Scientist: How does a binder grip a site where greasy side chains lie among charged ones? It has to cover the former without stranding the latter away from water. The target is a pyridoxamine 5'-phosphate oxidase N-terminal domain-containing protein.

Target: MPNKVDTTLSNELLTLLKREQYVLLSTIDHETTGPNVSAISWLYAVNERSIVFAVDSESRIVKNIRANDEITITLIGNESTYSIGGKAMLVEERMEGVPLKLTKYMLQIKEVRDVMFYGAKMSVEPAYEKTYDPEAAAKLDRSVMSELKKSNALT

Starting minibinder, 67 residues: MREPRVTAGPPVLNPDGRYILFLQYDENGDGNFKITPVEFDARSEEEAERIAEEAVREYLEELRRRR

Folding the sequences together gives this model.
Amino acid sequence: MPNKVDTTLSNELLTLLKREQYVLLSTIDHETTGPNVSAISWLYAVNERSIVFAVDSESRIVKNIRANDEITITLIGNESTYSIGGKAMLVEERMEGVPLKLTKYMLQIKEVRDVMFYGAKMSVEPAYEKTYDPEAAAKLDRSVMSELKKSNALT
Amino acid sequence: MREPRVTAGPPVLNPDGRYILFLQYDENGDGNFKITPVEFDARSEEEAERIAEEAVREYLEELRRRR
């Protein structure tokens, strides 16, 4: 098979995901059963098989996962594009220790695919900027990421 | 019918003595939430909670006016 399907994160992917990272989260829409895509950044790879992430407790993402726990995280990095698929397990319905109403999930990874199209590599990684006070944003991000990193004790 | 939504976690006391509240808002009612901070003064945690609740309501009304 020319495209090997891994069941765990490579060291390169693990390094990229042991910090806040821009990714796309795909879920199955609870009403239409079609694909939904959202961008998220509050995630952390606990190990090569597990990624914890936080989403707004009132979001459509939460409703979608309740209806169908199959999800995909898409990462643009390591000069390529990766699809990381599996099932979302509820860890905390309301995260403690954060100044937001957030729900914490763990992606139990079933497959990892390099999905870059033929004859190309990603030459530039995506970048983003906060749209509100940078110090407030950094404080919030540190709070959420600190709580996500406590998930190391769960594995 | 899509209605905007606003929620928030608890207000947090900063080292400089002011409170900060992170509003979580869904402007289009489609479940796609964004964040904006609000800072304010309060004399107690109880007062901060009351101000935070009012801030949520006020921001929701602001989103409704934009529609």
């Amino acid at each position: 098979m020319p495209n090997k399907v891994d069941t765990t994160l490579s060291n390169e992917l693990l390094t990229l995901l042991k910090r806040e990272q821009y990714v796309l989260l795909s879920t199955i829409d609870h009403e239409t059963t079609g694909p939904n895509v959202s961008a998220i950044s509050w995630l952390y790879a606990v190990n090569e098989r597990s990624i914890v992430f936080a989403v707004d407790s009132e979001s459509r993402i939460v409703k979608n996962i309740r209806a169908n726990d199959e999800i995909t995280i898409t990462l643009i990095g390591n000069e390529s594009t990766y699809s990381i698929g599996g099932k979302a397990m509820l860890v905390e319905e309301r995260m403690e220790g954060v100044p937001l109403k957030l729900t914490k999930y763990m992606l139990q990874i079933k497959e990892v695919r390099d999905v870059m199209f033929y004859g190309a590599k990603m030459s530039v990684e995506p970048a983003y900027e906060k749209t509100y006070d940078p110090e407030a944003a950094a404080k919030l991000d540190r709070s959420v990421m600190s709580e996500l990193k406590k998930s190391n004790a769960l594995t | 019918m899509r209605e905007p939504r606003v929620t928030a976690g608890p207000p947090v006391l900063n080292p400089d003595g002011r409170y900060i509240l992170f509003l979580q808002y869904d402007e289009n009612g489609d479940g796609n939430f964004k964040i904006t901070p609000v800072e304010f003064d309060a004399r107690s945690e109880e007062e901060a909670e009351r101000i935070a609740e009012e801030a949520v309501r006020e921001y929701l009304e602001e989103l409704r006016r934009r529609r």

Colleague: The structures and binding outcomes here all come from computation, with nothing measured. Each trial mutates the best design so far, so mutated residues always belong to the binder.

Scientist: The first trial is N14E/Y59K. Strand residue N14 hydrogen-bonds to target K139, while helical Y59 has no steady contact. Would you keep this variant or drop it?

Colleague: Either way; predicted binding hardly shifts, so the starting design stays. E14 forms a salt bridge with K139, K59 makes no lasting contact, and binder V12 leaves target P99. One polar link may simply be replacing another.

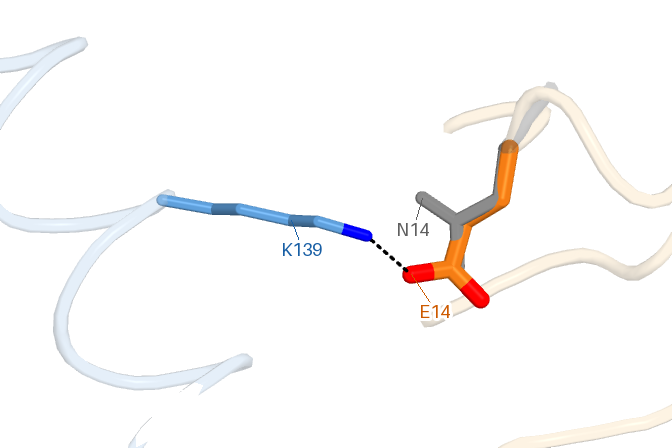
N14E beside target K139, with the old side chain gray, the new one orange and the target blue. These views use one predicted model apiece and draw its polar contacts as dashes; a bond that most other predictions lack is treated as absent in the text.

Scientist: Loop residue D30 just grazes target R60. How would D30Y change the interaction?

Colleague: It likely wouldn't, by prediction, and it isn't adopted. The tyrosine rests against R60, but contact with a flexible, charged side chain may be worth little.

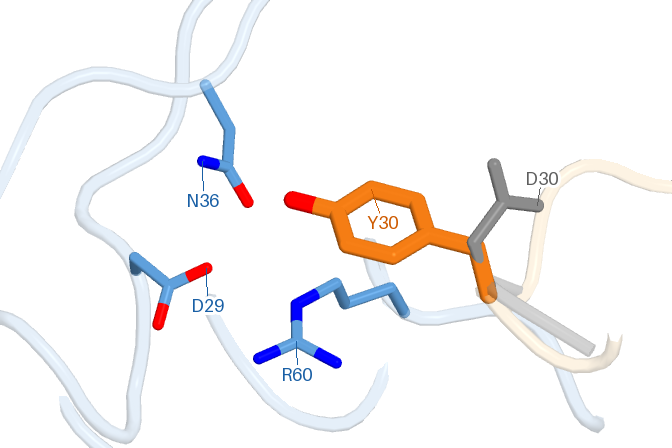
D30Y with target D29, N36 and R60.

Scientist: Strand residue F22 nestles against target P99, L100, A136 and L140, and D30 skims R60. Which direction does binding move with F22I/D30I?

Colleague: Sharply downward in the prediction, with no reliable placement of the binder. Isoleucine probably can't span that hydrophobic patch as a ring does, though D30I may contribute.

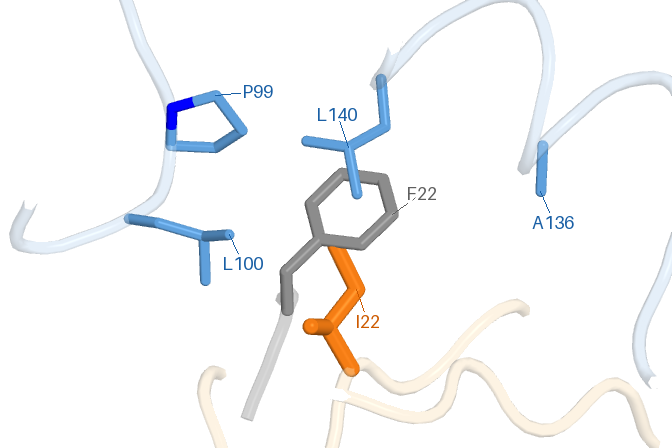
F22I with target P99, L100, A136 and L140.

Scientist: A8N/F22L changes the same ring, plus a loop alanine that brushes target K101. Would it compromise the hold?

Colleague: Yes, the modelled hold suffers severely, and no trustworthy pose emerges. Leucine is greasy but lacks the broad aromatic face, which may matter, although A8N can't be excluded.

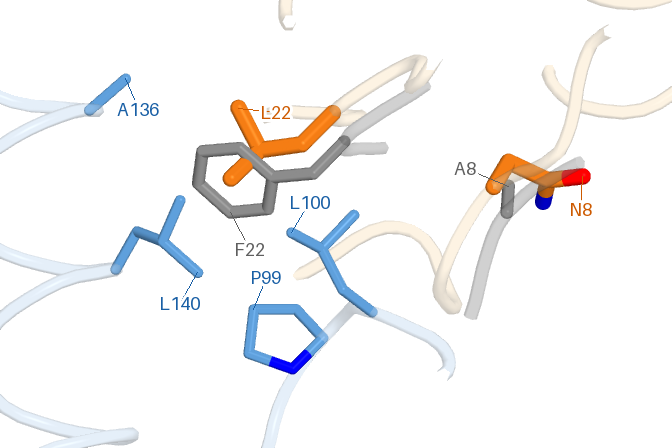
A8N/F22L with target P99, L100, A136 and L140.

Scientist: A8S/P37N alters that alanine near K101 and a strand proline lying against target Y132 and A136. Does it weaken or strengthen the grip?

Colleague: It strengthens the predicted grip, and both mutations carry forward. S8 and N37 keep the old contacts. Binder F22 gains target Y132, and binder I35 gains L100 and Y132, while binder T7 and V12 lose their packing on K101 and P99, respectively. Removing a proline may let the strand settle better, but neither mutation is tested alone.

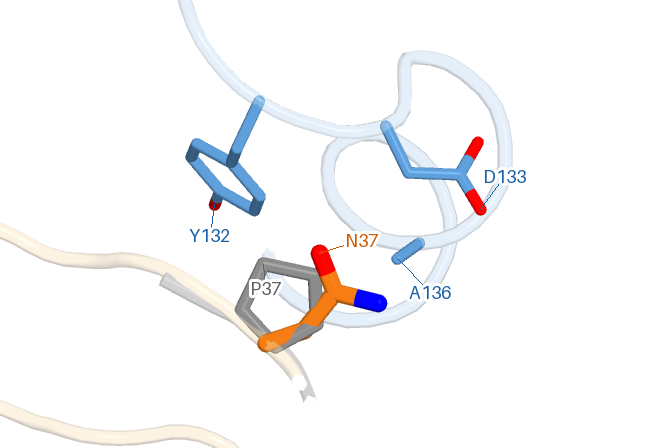
P37N with target Y132, D133 and A136.

Scientist: Strand residue Q24 hydrogen-bonds to target D56 and the K101 backbone, and touches L100 and K101. Loop residue G31 bonds backbone to backbone with target R60. Is binding impaired by Q24L/G31Y?

Colleague: Yes, predicted binding is badly impaired, with no dependable pose. Leucine can't make glutamine's hydrogen bonds, and tyrosine may distort a loop suited to glycine. Either could be responsible.

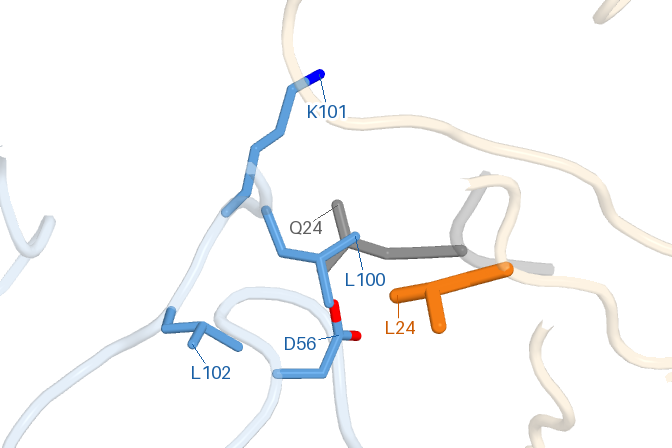
Q24L with target D56, L100, K101 and L102.

Scientist: F22 now covers target Y132 along with its original patch, and strand residue T36 barely reaches Y132. Would you keep F22L/T36K or drop it?

Colleague: Drop it; computed binding suffers greatly, and the binder can't be placed with confidence. Leucine at 22 now fares badly with different companions, which points toward the missing ring without proving it.

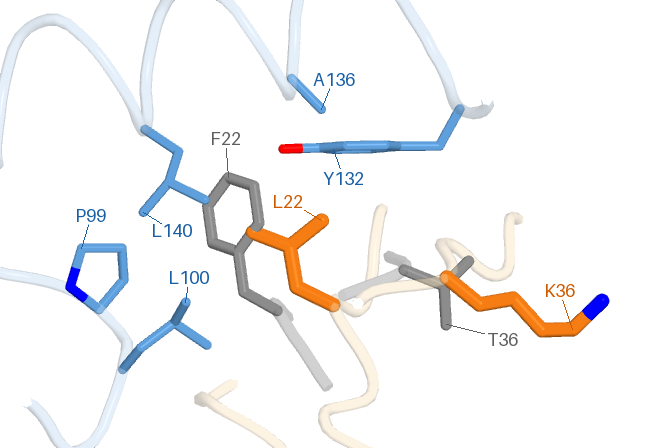
F22L/T36K with target P99, L100, Y132, A136 and L140.

Scientist: Strand residue I20 touches target A136, and loop residue F33 lies across D56, E58 and S59. How would I20L/F33I change the interaction?

Colleague: It is expected to stay about the same, so neither mutation is kept. Both replacements preserve those contacts, though binder T7 loses its hydrogen bond to target K101. Position 33 apparently manages without a ring.

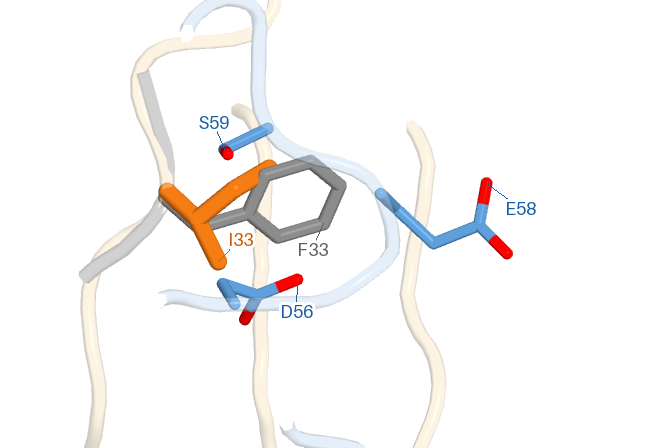
F33I with target D56, E58 and S59.

Scientist: Starting from those same contacts, which direction does binding move with I20M/F33N?

Colleague: Far downward, as modelled. M20 still touches A136, while N33 hydrogen-bonds to D56 but gives up E58 and S59. Binder G31 loses its bond to target R60, and target K101 loses the T7 bond and Q24 packing. A small polar residue may support this loop poorly, though methionine could share the blame.

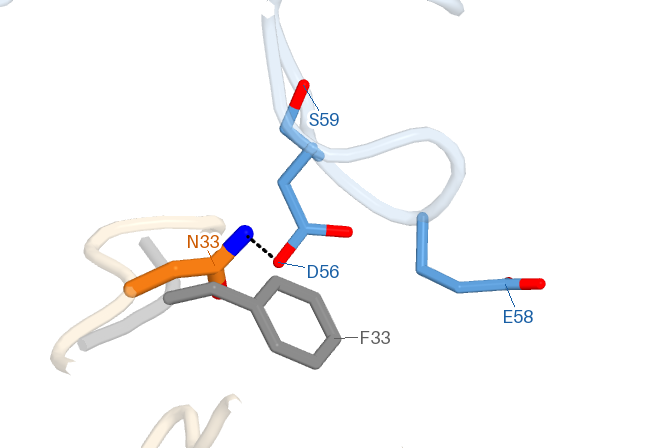
F33N with target D56, E58 and S59.

Scientist: Q24I/G31S replaces the glutamine bonded to target D56 and K101, and the glycine bonded to R60. Would it compromise the hold?

Colleague: Yes, the predicted loss is large, and no convincing pose remains. Like leucine, isoleucine offers D56 no polar partner. Even serine might restrict the glycine loop, so the causes remain entangled.

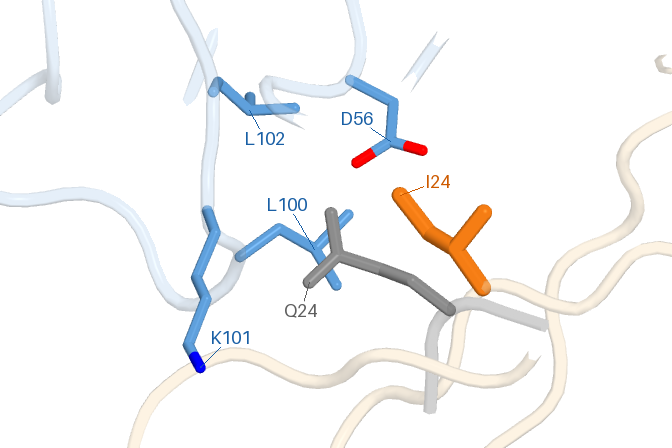
Q24I with target D56, L100, K101 and L102.

Scientist: I20 contacts target A136, and N37 contacts Y132 and A136. Does I20W/N37F weaken or strengthen the grip?

Colleague: It greatly weakens the computed grip. W20 reaches target E135, A136 and K139, while F37 keeps A136 and trades Y132 for D133. These bulky rings may crowd the interface or shield charged groups from water, so touching more of the target needn't help.

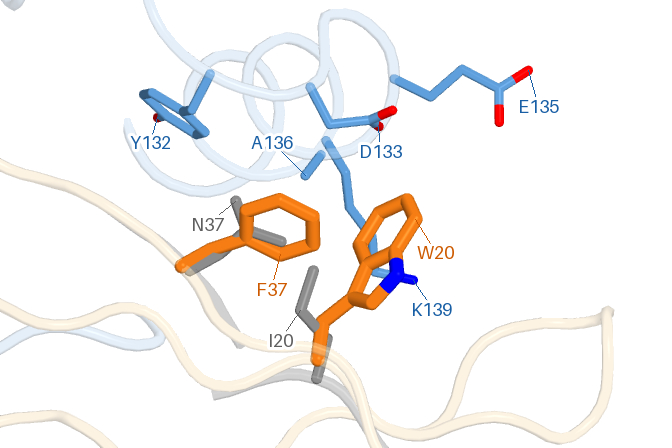
I20W/N37F with target Y132, D133, E135, A136 and K139.

Scientist: F22V, on its own, replaces the ring against target P99, L100, Y132, A136 and L140. Is binding impaired?

Colleague: Yes, heavily in the prediction, leaving no credible pose. Here the loss belongs to position 22 alone. Valine suits strands and is hydrophobic, so the likely trouble is that it is too small for the patch.

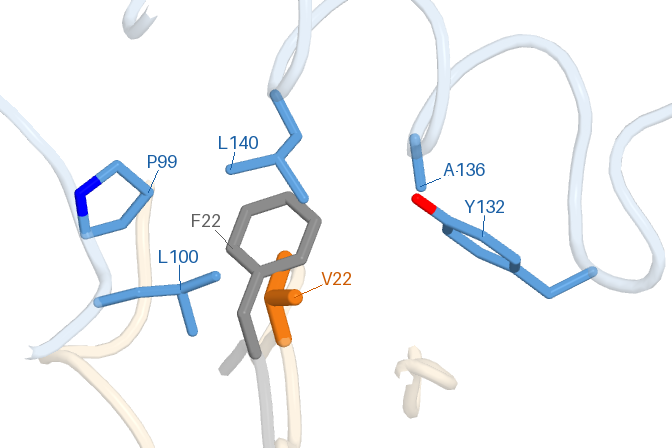
F22V with target P99, L100, Y132, A136 and L140.

Scientist: Loop residue P10 sits against target P99, and T36 grazes Y132. Would you keep P10M/T36L or drop it?

Colleague: Drop it; predicted binding suffers. M10 scarcely reaches P99, and L36 remains marginal at Y132. Proline's rigid ring may hold a snug contact that flexible methionine can't, though its effect isn't isolated.

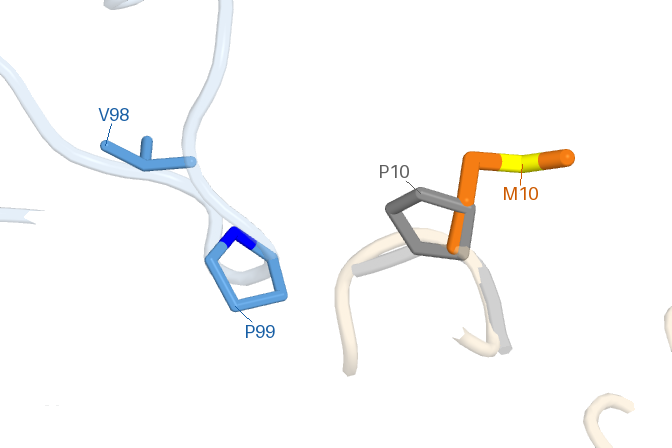
P10M with target V98 and P99.

Scientist: Q24 bonds to target D56 and K101, and strand residue I35 fits against W42, L100, Y132 and L140. How would Q24H/I35R change the interaction?

Colleague: It would weaken the modelled interaction considerably. H24 keeps a D56 bond and touches W42 and L100, but loses K101. R35 keeps W42 and Y132, loses both leucines and brings its positive charge near target K130. Binder G9 gains a backbone bond to target P99, while T7 loses its K101 bond. Charge in a greasy patch and the lost K101 links are both plausible costs.

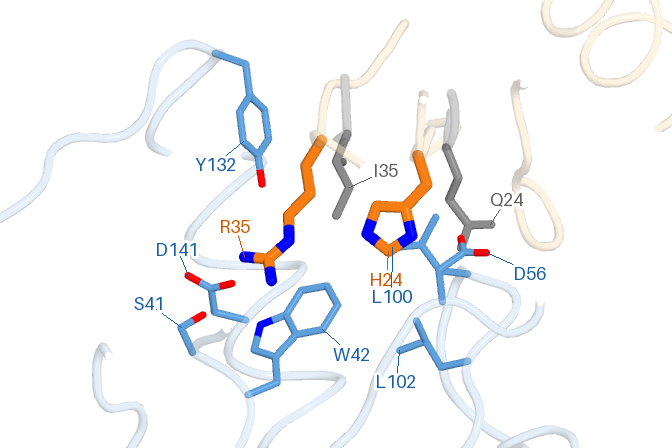
Q24H/I35R with target residues including W42, D56, L100 and Y132.

Scientist: F22L/E39T changes the ring on the hydrophobic patch and a strand glutamate close to the target's similarly charged D133. Which direction does binding move?

Colleague: Downward, by prediction. L22 retains only target Y132 and L140, and T39 has no steady contact. Binder N37 gains a bond to the D133 backbone but leaves A136, and target K101 loses the T7 bond and Q24 packing. Easing the repulsion may soften the loss, but leucine again seems a poor substitute for the ring.

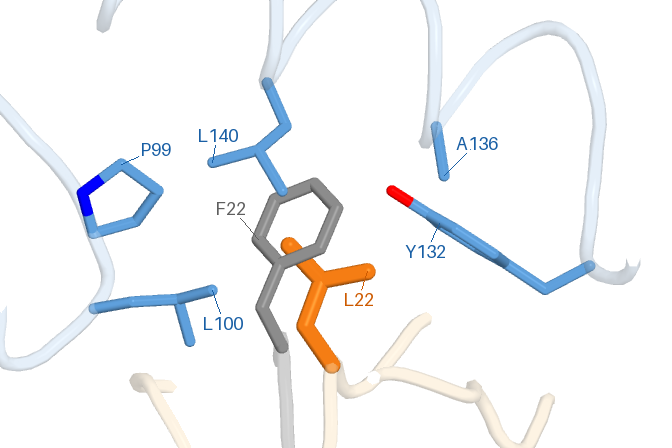
F22L with target P99, L100, Y132, A136 and L140.

Scientist: S8 brushes target K101, and strand residue L13 has no steady partner there. Would S8D/L13D compromise the hold?

Colleague: Yes, the expected hold is much weaker. D8 and D13 only graze target K101 and K139, forming no salt bridges. Binder V12 regains P99, Q24 shifts its packing from K101 to D56, and T7 loses its K101 bond. These contacts don't readily explain so large a drop.

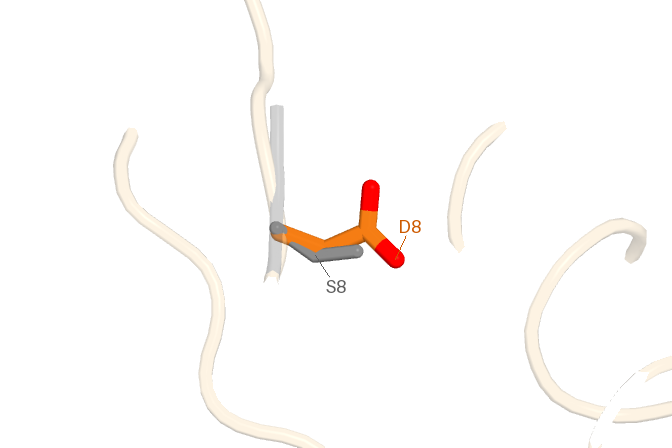
S8D, with no target residue near enough to be drawn.

Scientist: N14 hydrogen-bonds to target K139, and F22 covers P99, L100, Y132, A136 and L140. Does N14E/F22Y weaken or strengthen the grip?

Colleague: It strengthens the predicted grip, making this the best design so far. E14 forms a salt bridge with K139. Y22 keeps all the ring's packing and adds a hydrogen bond to the A136 backbone. Since N14E/Y59K changes little, the tyrosine hydroxyl is an attractive explanation, but the gain belongs to the pair.

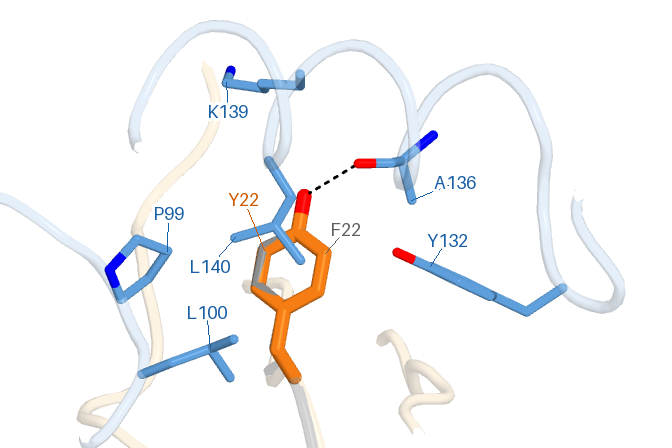
F22Y with target P99, L100, Y132, A136, K139 and L140.

Scientist: Y22L/T36M replaces that tyrosine, with its packing and A136 bond, and the threonine skimming target Y132. Is binding impaired?

Colleague: Yes, computed binding falls steeply, and the pose becomes uncertain. Leucine offers neither ring nor hydroxyl, which fits the other leucine variants, although T36M may add to the damage.

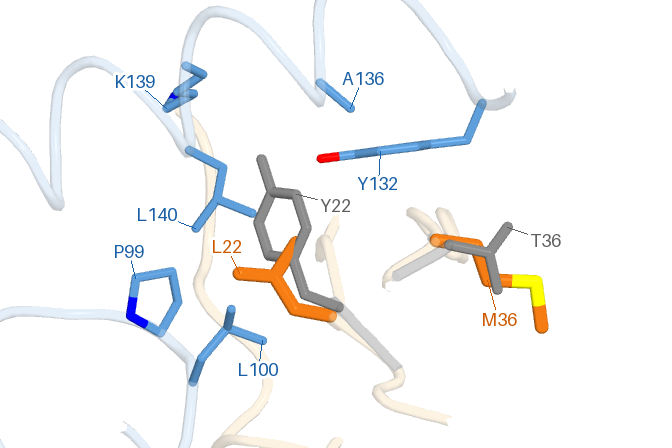
Y22L/T36M laid onto the earlier design's pose, with target P99, L100, Y132, A136, K139 and L140.

Scientist: In the best design so far, strand residue T7 only lightly touches target K101. Would you keep T7H or drop it?

Colleague: Keep it; predicted binding improves, and this mutation alone earns the credit. H7 hydrogen-bonds to target D56 and lies against E58 and K101. Binder R2 gains a salt bridge with target E31 and V12 regains P99, while I35 loses L100. Histidine probably reaches farther than threonine, offering both a flat surface and a hydrogen-bond donor.

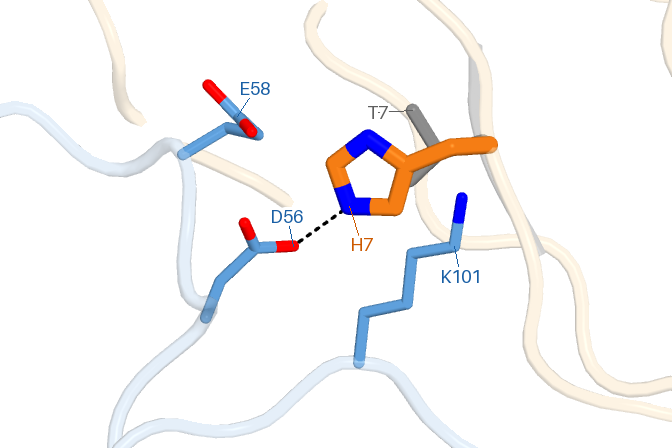
T7H with target D56, E58 and K101.

Scientist: Which design is best overall?

Colleague: The one carrying T7H/A8S/N14E/F22Y/P37N. It is predicted to bind far better than the start, with a confidently modelled interface.

Final design: MREPRVHSGPPVLEPDGRYILYLQYDENGDGNFKITNVEFDARSEEEAERIAEEAVREYLEELRRRR

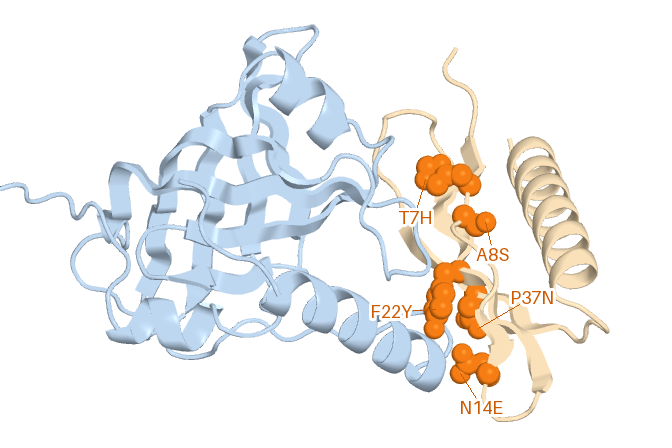
The final complex, with the target pale blue, the binder pale orange and side chains that differ from the start as orange spheres.

Scientist: So what does this target want from a binder?

Colleague: Above all, the predictions favor an aromatic ring at binder position 22, spanning target P99, L100, Y132, A136 and L140, with tyrosine adding a bond to the backbone. Beside that patch, they favor hydrogen-bonding partners for target D56: histidine at 7, and glutamine at 24, which also holds the K101 backbone.

Less certainly, because the mutations come in pairs, they favor hydrophobic side chains at binder positions 33 and 35, glycine at 31, proline at 10, and serine at 8 together with asparagine at 37. Glutamate at 14 is compatible with target K139. They disfavor aliphatic residues at 22 or 24, positive charge at 35, large rings at 20 and 37 together, and paired aspartates at 8 and 13.